# Substitutions in a minibinder against a bacterial helix-turn-helix protein

The target is a bacterial DNA-binding helix-turn-helix protein, or one domain of it. Its binding site combines a basic helix near the N-terminus, a loop, and a largely hydrophobic surface on the C-terminal helices.

Target sequence: MWLRSKKEFMKKFGKRVKMFRLLTNLTQEQLAEKCDCSAQTISGIETGYSFPSSNILFKLAEILEVSPAEFFKFENVSGKEINSMVQQLSEEFVNLSEEQQKIMIKIMKVL

The starting design, a 79-residue minibinder with three helices: SDAAFEGLTPEVQVLVMKVFKKSIATIRRRFKQGVDSEEDVEETVQEAKEAAEQIMKDLDPEDKQAVIDVMHALAERFE

In silico complex, binder last:
Amino acid sequence: MWLRSKKEFMKKFGKRVKMFRLLTNLTQEQLAEKCDCSAQTISGIETGYSFPSSNILFKLAEILEVSPAEFFKFENVSGKEINSMVQQLSEEFVNLSEEQQKIMIKIMKVL
Amino acid sequence: SDAAFEGLTPEVQVLVMKVFKKSIATIRRRFKQGVDSEEDVEETVQEAKEAAEQIMKDLDPEDKQAVIDVMHALAERFE
Repeated sequence: MWLRSKKEFMKKFGKRVKMFRLLTNLTQEQLAEKCDCSAQTISGIETGYSFPSSNILFKLAEILEVSPAEFFKFENVSGKEINSMVQQLSEEFVNLSEEQQKIMIKIMKVL
Repeated sequence: SDAAFEGLTPEVQVLVMKVFKKSIATIRRRFKQGVDSEEDVEETVQEAKEAAEQIMKDLDPEDKQAVIDVMHALAERFE
């Protein structure tokens, strides 16, 4: 019970760290450098293999410009947020030419 | 379909956005170079697929499948 709950918690925490890193357009190596730790430390955190020390946790929050609390918000996306995403992506899609749209559909289907 | 969006996490949403935008960027870059043949189309598709796989490479199987399911659902809506 504790092991499965701990593993789920660490994976969800790591996914939020990865999300905020991607939003700041940093590589794991760049984030590690800013946090004064190894890229392996960042990779381990993001995959849920390890949990950051308090020092690294606060550095992550500072560098990623979020409250440490943000790393613990495991809520699903709301229907309103989903609709906003779909609308934004639809606008980007319709800006493609007809030929480009056909290729985009092919890409999305083969993933 | 709408089932792919059930239980969507913010992390998967960000990854969907990145894969989608990366695919568009790949298409735009290839079209500046010229896309005239079916071979050019296939190369563009393969290059974008490889870029998406790189973005998803460290995801656990559940999250990878969730990104794929959303992309397929979006394709159905846009087609």

All structures and effects on binding described here are computed, not measured. Each candidate is made from and compared with the reference, the best design so far. Residues belong to the binder unless marked as the target's.

## Candidate 1

Gln13 touches target Val77 and Met85, Lys21 pairs with target Glu92, and Thr44 grazes target Ile103. Does the Gln13Lys/Lys21Arg/Thr44Leu variant bind less or more avidly?

Result: About equally avidly, by prediction, so the reference stays. Arg21 adds a hydrogen bond to target Gln88, and Leu44 rests against target Ile103, without evident benefit.

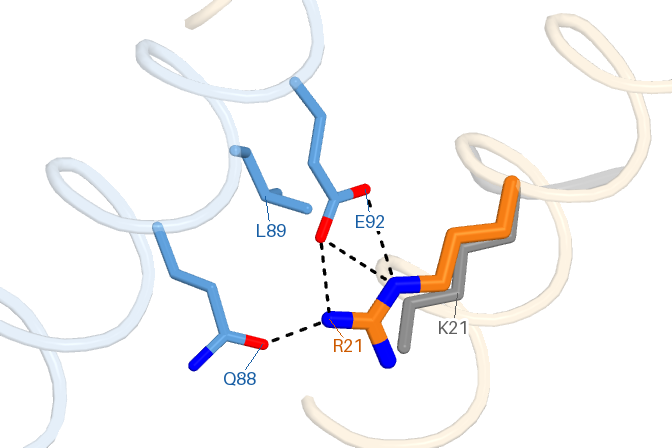
Lys21Arg near target Gln88 and Glu92, with the old side chain gray, the new one orange and target residues blue. Throughout, dashed lines are the polar contacts of just the one model drawn; only those that persist from model to model count as bonds in the text.

## Candidate 2

Ile24 touches target Glu92, Leu96 and Met104. In helix 2, Ala48 meets target Ile107 and Ile55 has no steady partner. Is the Ile24His/Ala48His/Ile55Asp variant a poorer binder?

Result: No, it is predicted to be equivalent, and is set aside. His24 loses target Met104 but hydrogen-bonds to the backbone of target Glu92, perhaps an even trade. His48 keeps the contact alanine made.

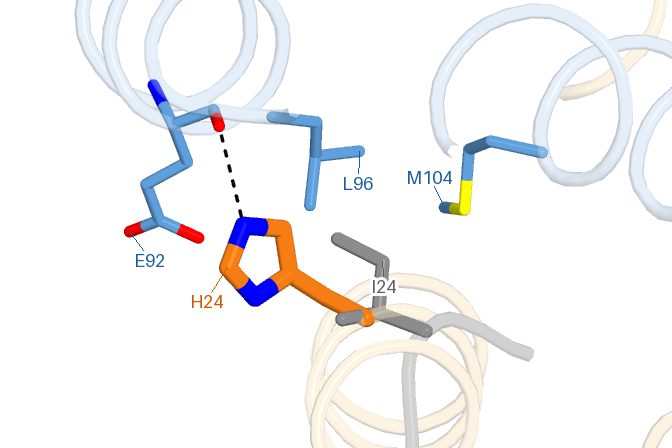
Ile24His beside target Glu92, Leu96 and Met104.

## Candidate 3

Leu15 touches target Leu22, Lys21 pairs with target Glu92, and Phe78 in helix 3 covers target Leu89, Ser90 and Phe93. With Leu15Val/Lys21Arg/Phe78Val, would the complex be more or less stable?

Result: More stable, as modelled, and this becomes the reference. Arg21 again reaches target Gln88, while Val15 only brushes target Leu22 and Val78 keeps just target Phe93. Arg21 brings no net gain in candidate 1, so the valines may matter, though their reduced contacts do not explain why.

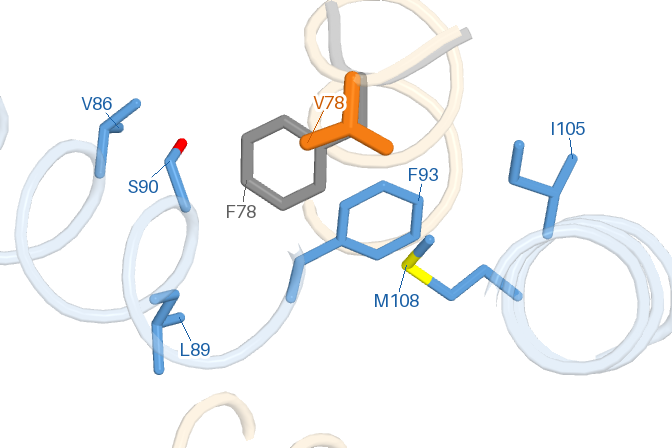
Phe78Val near target Leu89, Ser90 and Phe93.

## Candidate 4

Arg28 lies against target Leu96, Glu42 grazes target Lys106, and His72 hydrogen-bonds to the backbone of target Lys109. Does Arg28Lys/Glu42Asp/His72Asp reduce the binder's hold?

Result: No, the predicted hold is about the same, and the reference stands. Lys28 preserves the packing. Asp72 loses the hydrogen bond, which suggests that bond is dispensable.

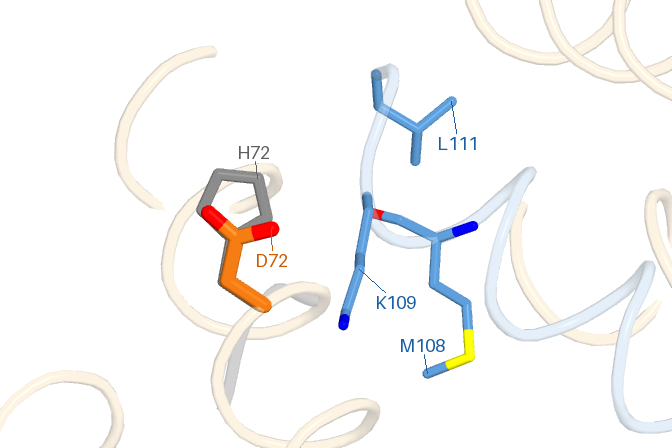
His72Asp near target Met108, Lys109 and Leu111.

## Candidate 5

Glu11 lies along target Lys15 and Met19 and forms a salt bridge with target Arg16. Ile24 meets target Glu92, Leu96 and Met104, and Glu42 skims target Lys106. Does Glu11Ser/Ile24Leu/Glu42Ser make the binder stickier?

Result: No, it is predicted to be less sticky, and is dropped. Ser11 hydrogen-bonds to target Arg16 but loses target Lys15, and Leu24 loses target Glu92. Serine may be too short to cover the basic helix, although no substitution is isolated.

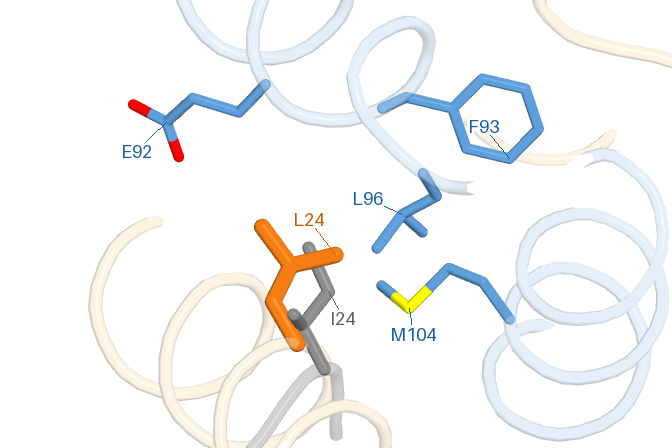
Ile24Leu beside target Glu92, Leu96 and Met104.

## Candidate 6

Leu8, in a loop, touches target Val77 and Ile82. Met17 meets target Met85, and Arg21 bonds with target Gln88 and Glu92. Is Leu8Phe/Met17Arg/Arg21Leu neutral for binding?

Result: No, it is computed to be detrimental, and is not kept. Phe8 adds target Met85 and Arg17 takes over the bond to target Gln88. Leu21, however, cannot pair with the charge of target Glu92, one plausible cost.

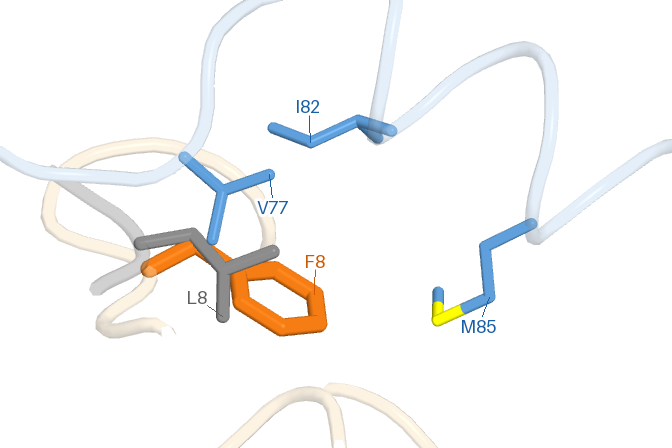
Leu8Phe near target Val77, Ile82 and Met85.

## Candidate 7

Glu11 and loop residue Asp60 form salt bridges with target Arg16 and Lys15 respectively, while Val78 touches target Phe93. Does the Glu11Leu/Asp60Gly/Val78Glu variant bind less or more avidly?

Result: More avidly, by prediction, making it the new reference. Both salt bridges go, but Leu11 lies against target Lys15, Lys18 and Met19, and Glu78 hydrogen-bonds to target Ser90. Methionine and the hydrocarbon stems of lysines offer leucine a nonpolar surface, which together with the new bond may outweigh the lost charge pairs.

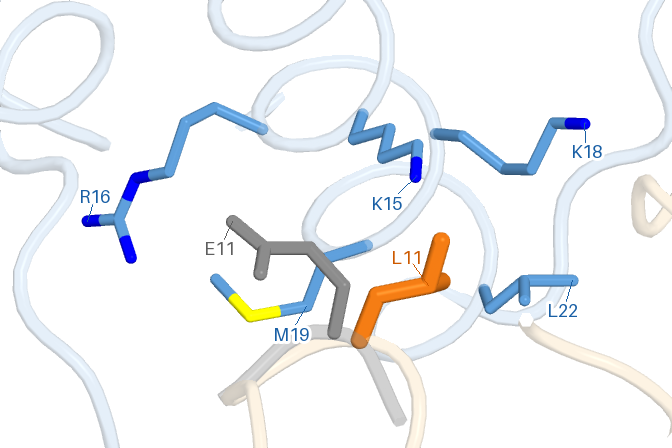
Glu11Leu near target Lys15, Arg16, Lys18 and Met19.

## Candidate 8

Phe20 sits among target Leu89, Met104 and Met108, Phe31 covers target Glu99, Gln100 and Ile103, and Glu78 bonds to target Ser90. Is the Phe20Tyr/Phe31Tyr/Glu78Ser variant a poorer binder?

Result: No, it is modelled as equivalent, and the reference remains. Tyr20 keeps the ring's packing and hydrogen-bonds to the backbone of target Leu89. That may offset Ser78 losing target Ser90 and Tyr31 losing target Glu99.

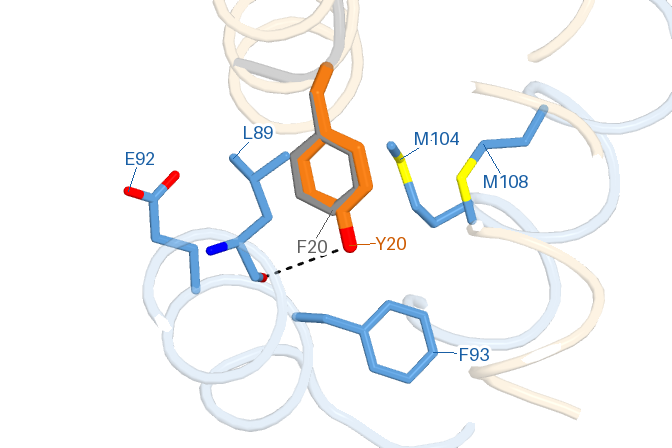
Phe20Tyr among target Leu89, Met104 and Met108.

## Candidate 9

In helix 3, Asp63 pairs with target Lys15, His72 bonds to the backbone of target Lys109, and Leu74 touches target Val86. With Asp63Tyr/His72Leu/Leu74Tyr, would the complex be more or less stable?

Result: Far less stable in the prediction, so it is discarded. Both polar links vanish, and Tyr74 shifts to target Ser90 and Met108. Leu8, Leu11 and Lys18 also lose contacts, suggesting a disturbance well beyond helix 3.

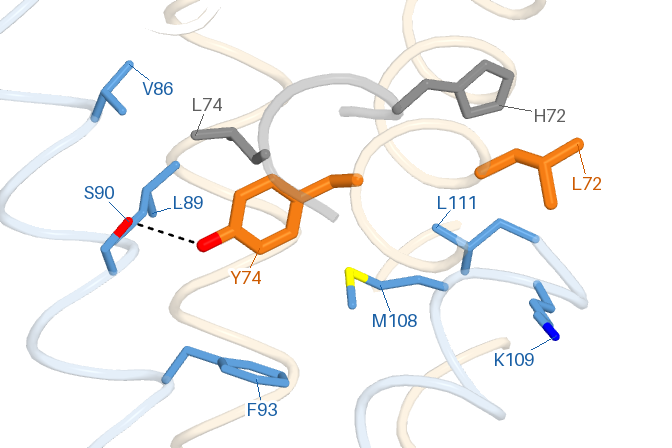
Leu74Tyr and His72Leu with target Val86, Ser90, Met108 and Lys109.

## Candidate 10

Lys18 hydrogen-bonds to target Asn25 and the backbone of target Leu22. Ile68 and Met71 both touch target Leu111. Does Lys18Val/Ile68Phe/Met71Ile loosen the binder's hold?

Result: Yes, the expected hold is reduced, and the reference stays. Phe68 and Ile71 keep the same partners, but Val18 has no lasting contact. The likeliest cost is losing lysine's reach and hydrogen-bonding tip.

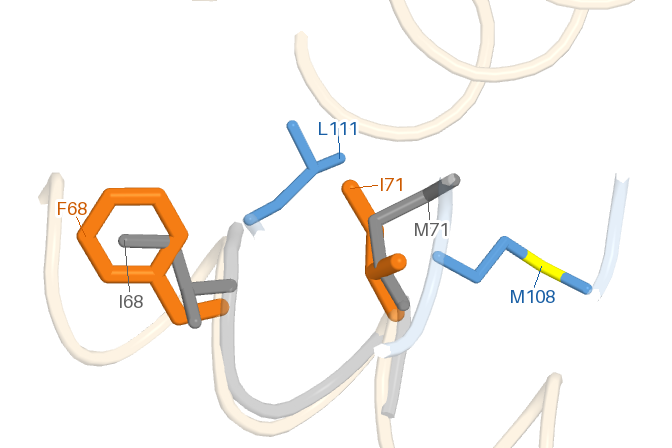
Met71Ile and Ile68Phe beside target Met108 and Leu111.

## Candidate 11

Phe20 contacts target Leu89, Met104 and Met108, Ala48 meets target Ile107, and Ile68 meets target Leu111. Does Phe20Tyr/Ala48Ser/Ile68Arg make the binder stickier?

Result: No, it is about equally sticky as modelled, and is not adopted. The packing survives, and Tyr20 and Arg68 bond to the backbone of target Leu89 and Leu111 respectively. These bonds may only repay the cost of taking polar groups out of water.

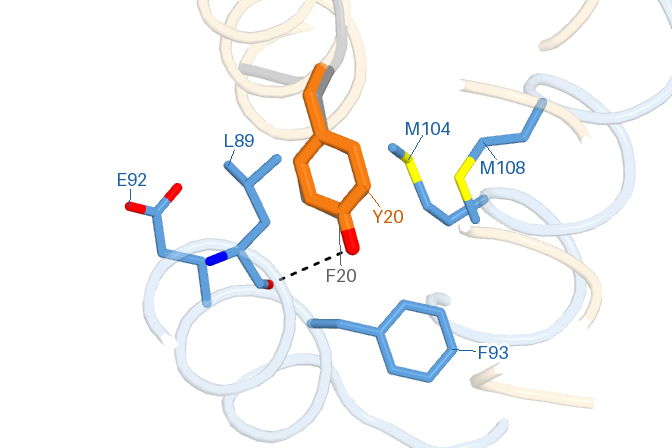
Phe20Tyr near target Leu89, Phe93, Met104 and Met108.

## Candidate 12

Pro10, early in helix 1, rests on target Val77, Arg28 touches target Leu96, and Lys57 has no steady partner. Is Pro10Ser/Arg28Lys/Lys57Glu neutral for binding?

Result: No, it is predicted to be detrimental, and is dropped. Ser10 moves to target Met19, and Lys28 only grazes target Leu96 and Gln100. Since candidate 4 tolerates Lys28, losing proline's rigidity and fit is a likelier cause, though the charge reversal at 57 could contribute.

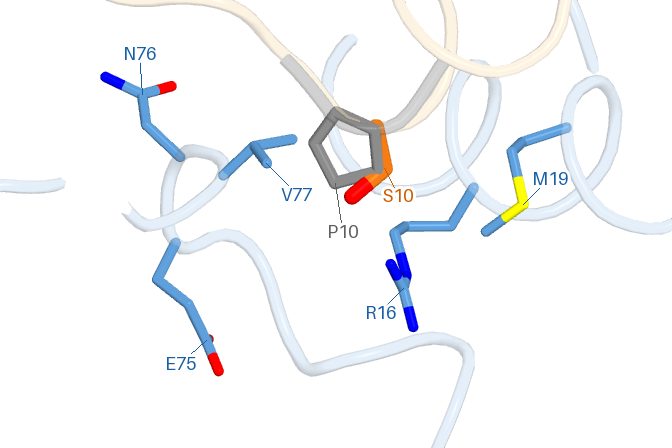
Pro10Ser near target Met19 and Val77.

## Candidate 13

Gln13 touches target Val77 and Met85, while Asp63 and the terminal Glu79 pair with target Lys15 and Lys109 respectively. Does the Gln13Trp/Asp63Tyr/Glu79Trp variant bind less or more avidly?

Result: Far less avidly, by prediction, so the reference stands. Trp13 adds target Ile82 and Val86, while Phe5 and Leu8 lose contacts nearby. Trp79 moves to target Ser90 and Phe93, and both salt bridges disappear. Crowding and lost charge pairing could each contribute.

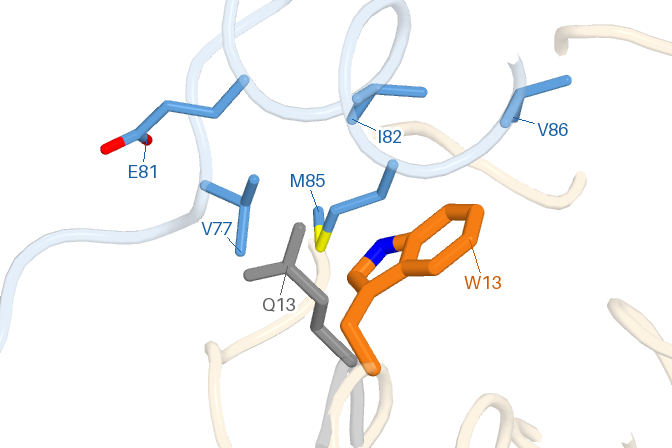
Gln13Trp among target Val77, Ile82, Met85 and Val86.

## Candidate 14

Along helix 1, Ile24 touches target Glu92, Leu96 and Met104; Ile27 touches target Gln100, Ile103, Met104 and Ile107; and Phe31 covers target Glu99, Gln100 and Ile103. Is the Ile24Leu/Ile27Phe/Phe31Ser variant a poorer binder?

Result: No, it is computed to be equivalent, and is set aside. Phe27 spans target Leu96, Gln100 and Met104, possibly compensating as Ser31 nearly leaves the interface. Tolerance of Leu24 here points toward Ser11 as the liability in candidate 5.

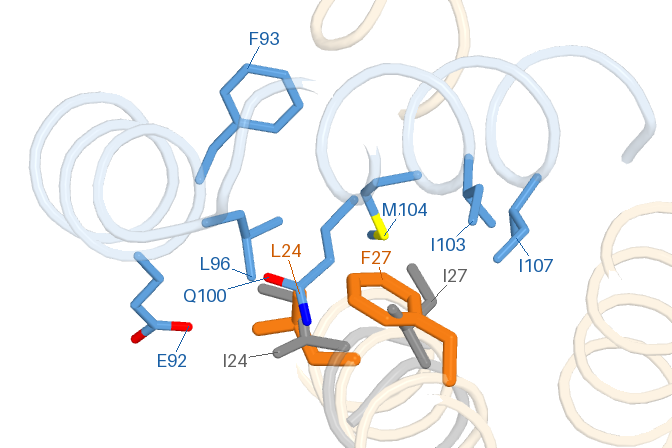
Ile27Phe and Ile24Leu near target Leu96, Gln100 and Met104.

## Candidate 15

Pro10 meets target Val77, Ile27 lies along the target's last helix, and Leu74 meets target Val86. With Pro10Glu/Ile27Gly/Leu74Val, would the complex be more or less stable?

Result: Much less stable, as modelled, and it is discarded. Glu10 gains a salt bridge with target Arg16, but Gly27 makes no steady contact and Val74 shifts to target Met108. Glycine probably leaves a gap and weakens the helix, though the other substitutions may share the blame.

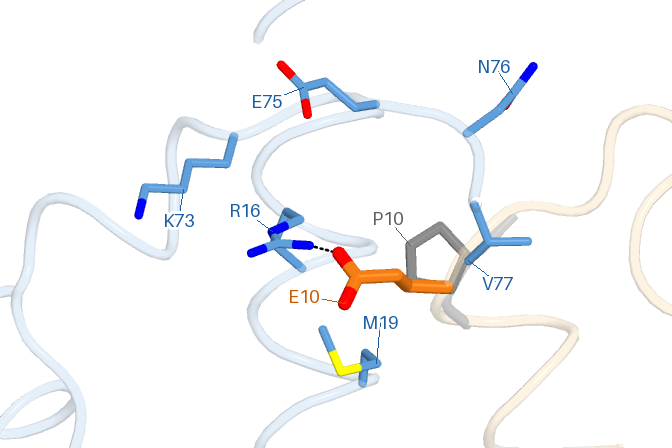
Pro10Glu near target Arg16, Met19 and Val77.

## Candidate 16

Ser23 touches target Met104 and Ile107, Phe31 covers target Glu99, Gln100 and Ile103, and Glu78 bonds to target Ser90. Does Ser23Leu/Phe31Thr/Glu78Thr reduce the binder's hold?

Result: No, the predicted hold is essentially unaffected, and the reference remains. Leu23 keeps serine's partners. Thr31 trades packing for a hydrogen bond to target Gln100, perhaps balancing the bond that Thr78 loses.

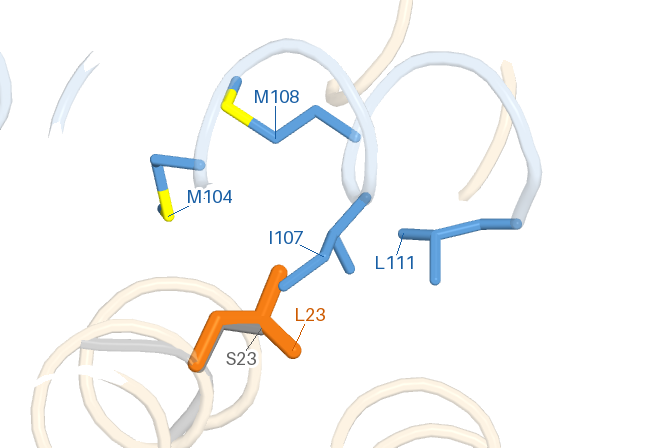
Ser23Leu beside target Met104 and Ile107.

## Candidate 17

Gly7 skims target Asn76, Lys18 bonds to target Leu22 and Asn25, and Glu79 touches target Ile105 while pairing with target Lys109. Does Gly7Leu/Lys18Ser/Glu79Ser make the binder stickier?

Result: No, it is predicted to be far less sticky, and is not kept. Leu7 adds no contact, and neither serine preserves its predecessor's polar links. Together with candidates 10 and 13, this suggests that long, charged side chains matter at 18 and 79.

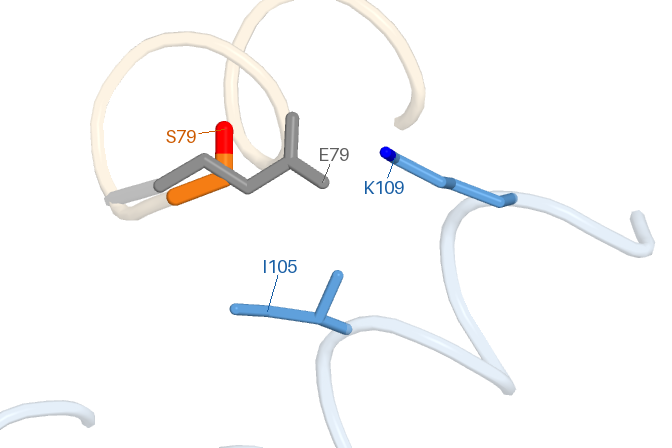
Glu79Ser near target Ile105 and Lys109.

## Candidate 18

Ser23, Ile27 and Phe31 together line the target's last helix from its Glu99 to its Ile107. Is Ser23Val/Ile27Asn/Phe31Asn neutral for binding?

Result: Yes, neutral by prediction, so the reference stays. Val23 keeps the same partners, and Asn31 retains only target Gln100. Asn27 touches target Ile103 and bonds to the backbone of target Gln100, so a polar side chain can apparently fill the space glycine leaves empty.

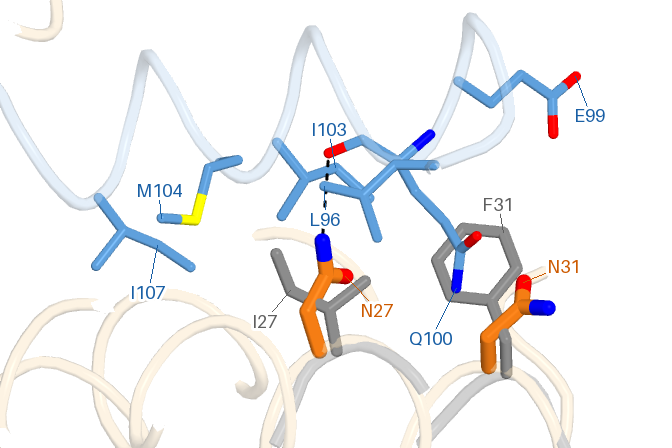
Ile27Asn and Phe31Asn near target Glu99, Gln100 and Ile103.

## What this target wants

The best design is candidate 7, predicted to bind far better than the start. It carries Glu11Leu/Leu15Val/Lys21Arg/Asp60Gly/Phe78Glu.

Its sequence: SDAAFEGLTPLVQVVVMKVFRKSIATIRRRFKQGVDSEEDVEETVQEAKEAAEQIMKDLGPEDKQAVIDVMHALAEREE

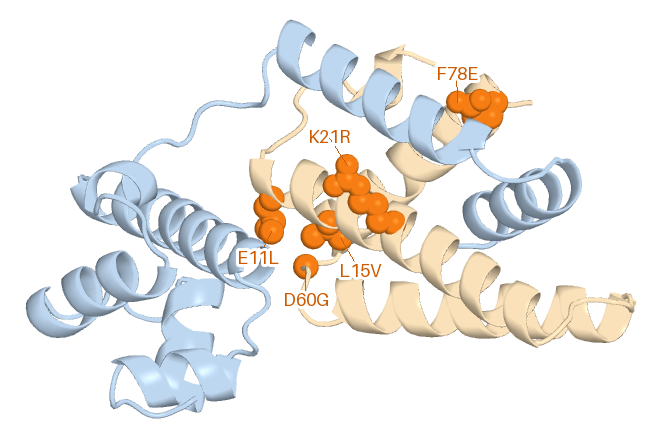
The whole complex, with the target pale blue, the binder pale orange and side chains that differ from the start as orange spheres.

Because substitutions come in groups, preferences at single positions are inferences. The predictions favor a nonpolar center, with an aromatic ring at 20 against target Leu89, Met104 and Met108. They also favor keeping Phe5, Leu8, Pro10 and Leu74 on the patch around target Val77, Ile82 and Val86, and placing leucine at 11 against the basic helix.

Around that center, they favor charged side chains with specific partners: Lys18 for target Leu22 and Asn25, Arg21 for target Gln88 and Glu92, Asp63 for target Lys15, and Glu79 for target Lys109. Positions 23, 31, 48 and 78 accept varied side chains.

The predictions disfavor designs that shorten 18, replace Pro10 or Leu74, put glycine at 27, or bring bulky aromatics to 13, 63 or 79. An added hydrogen bond or salt bridge does not reliably improve predicted binding.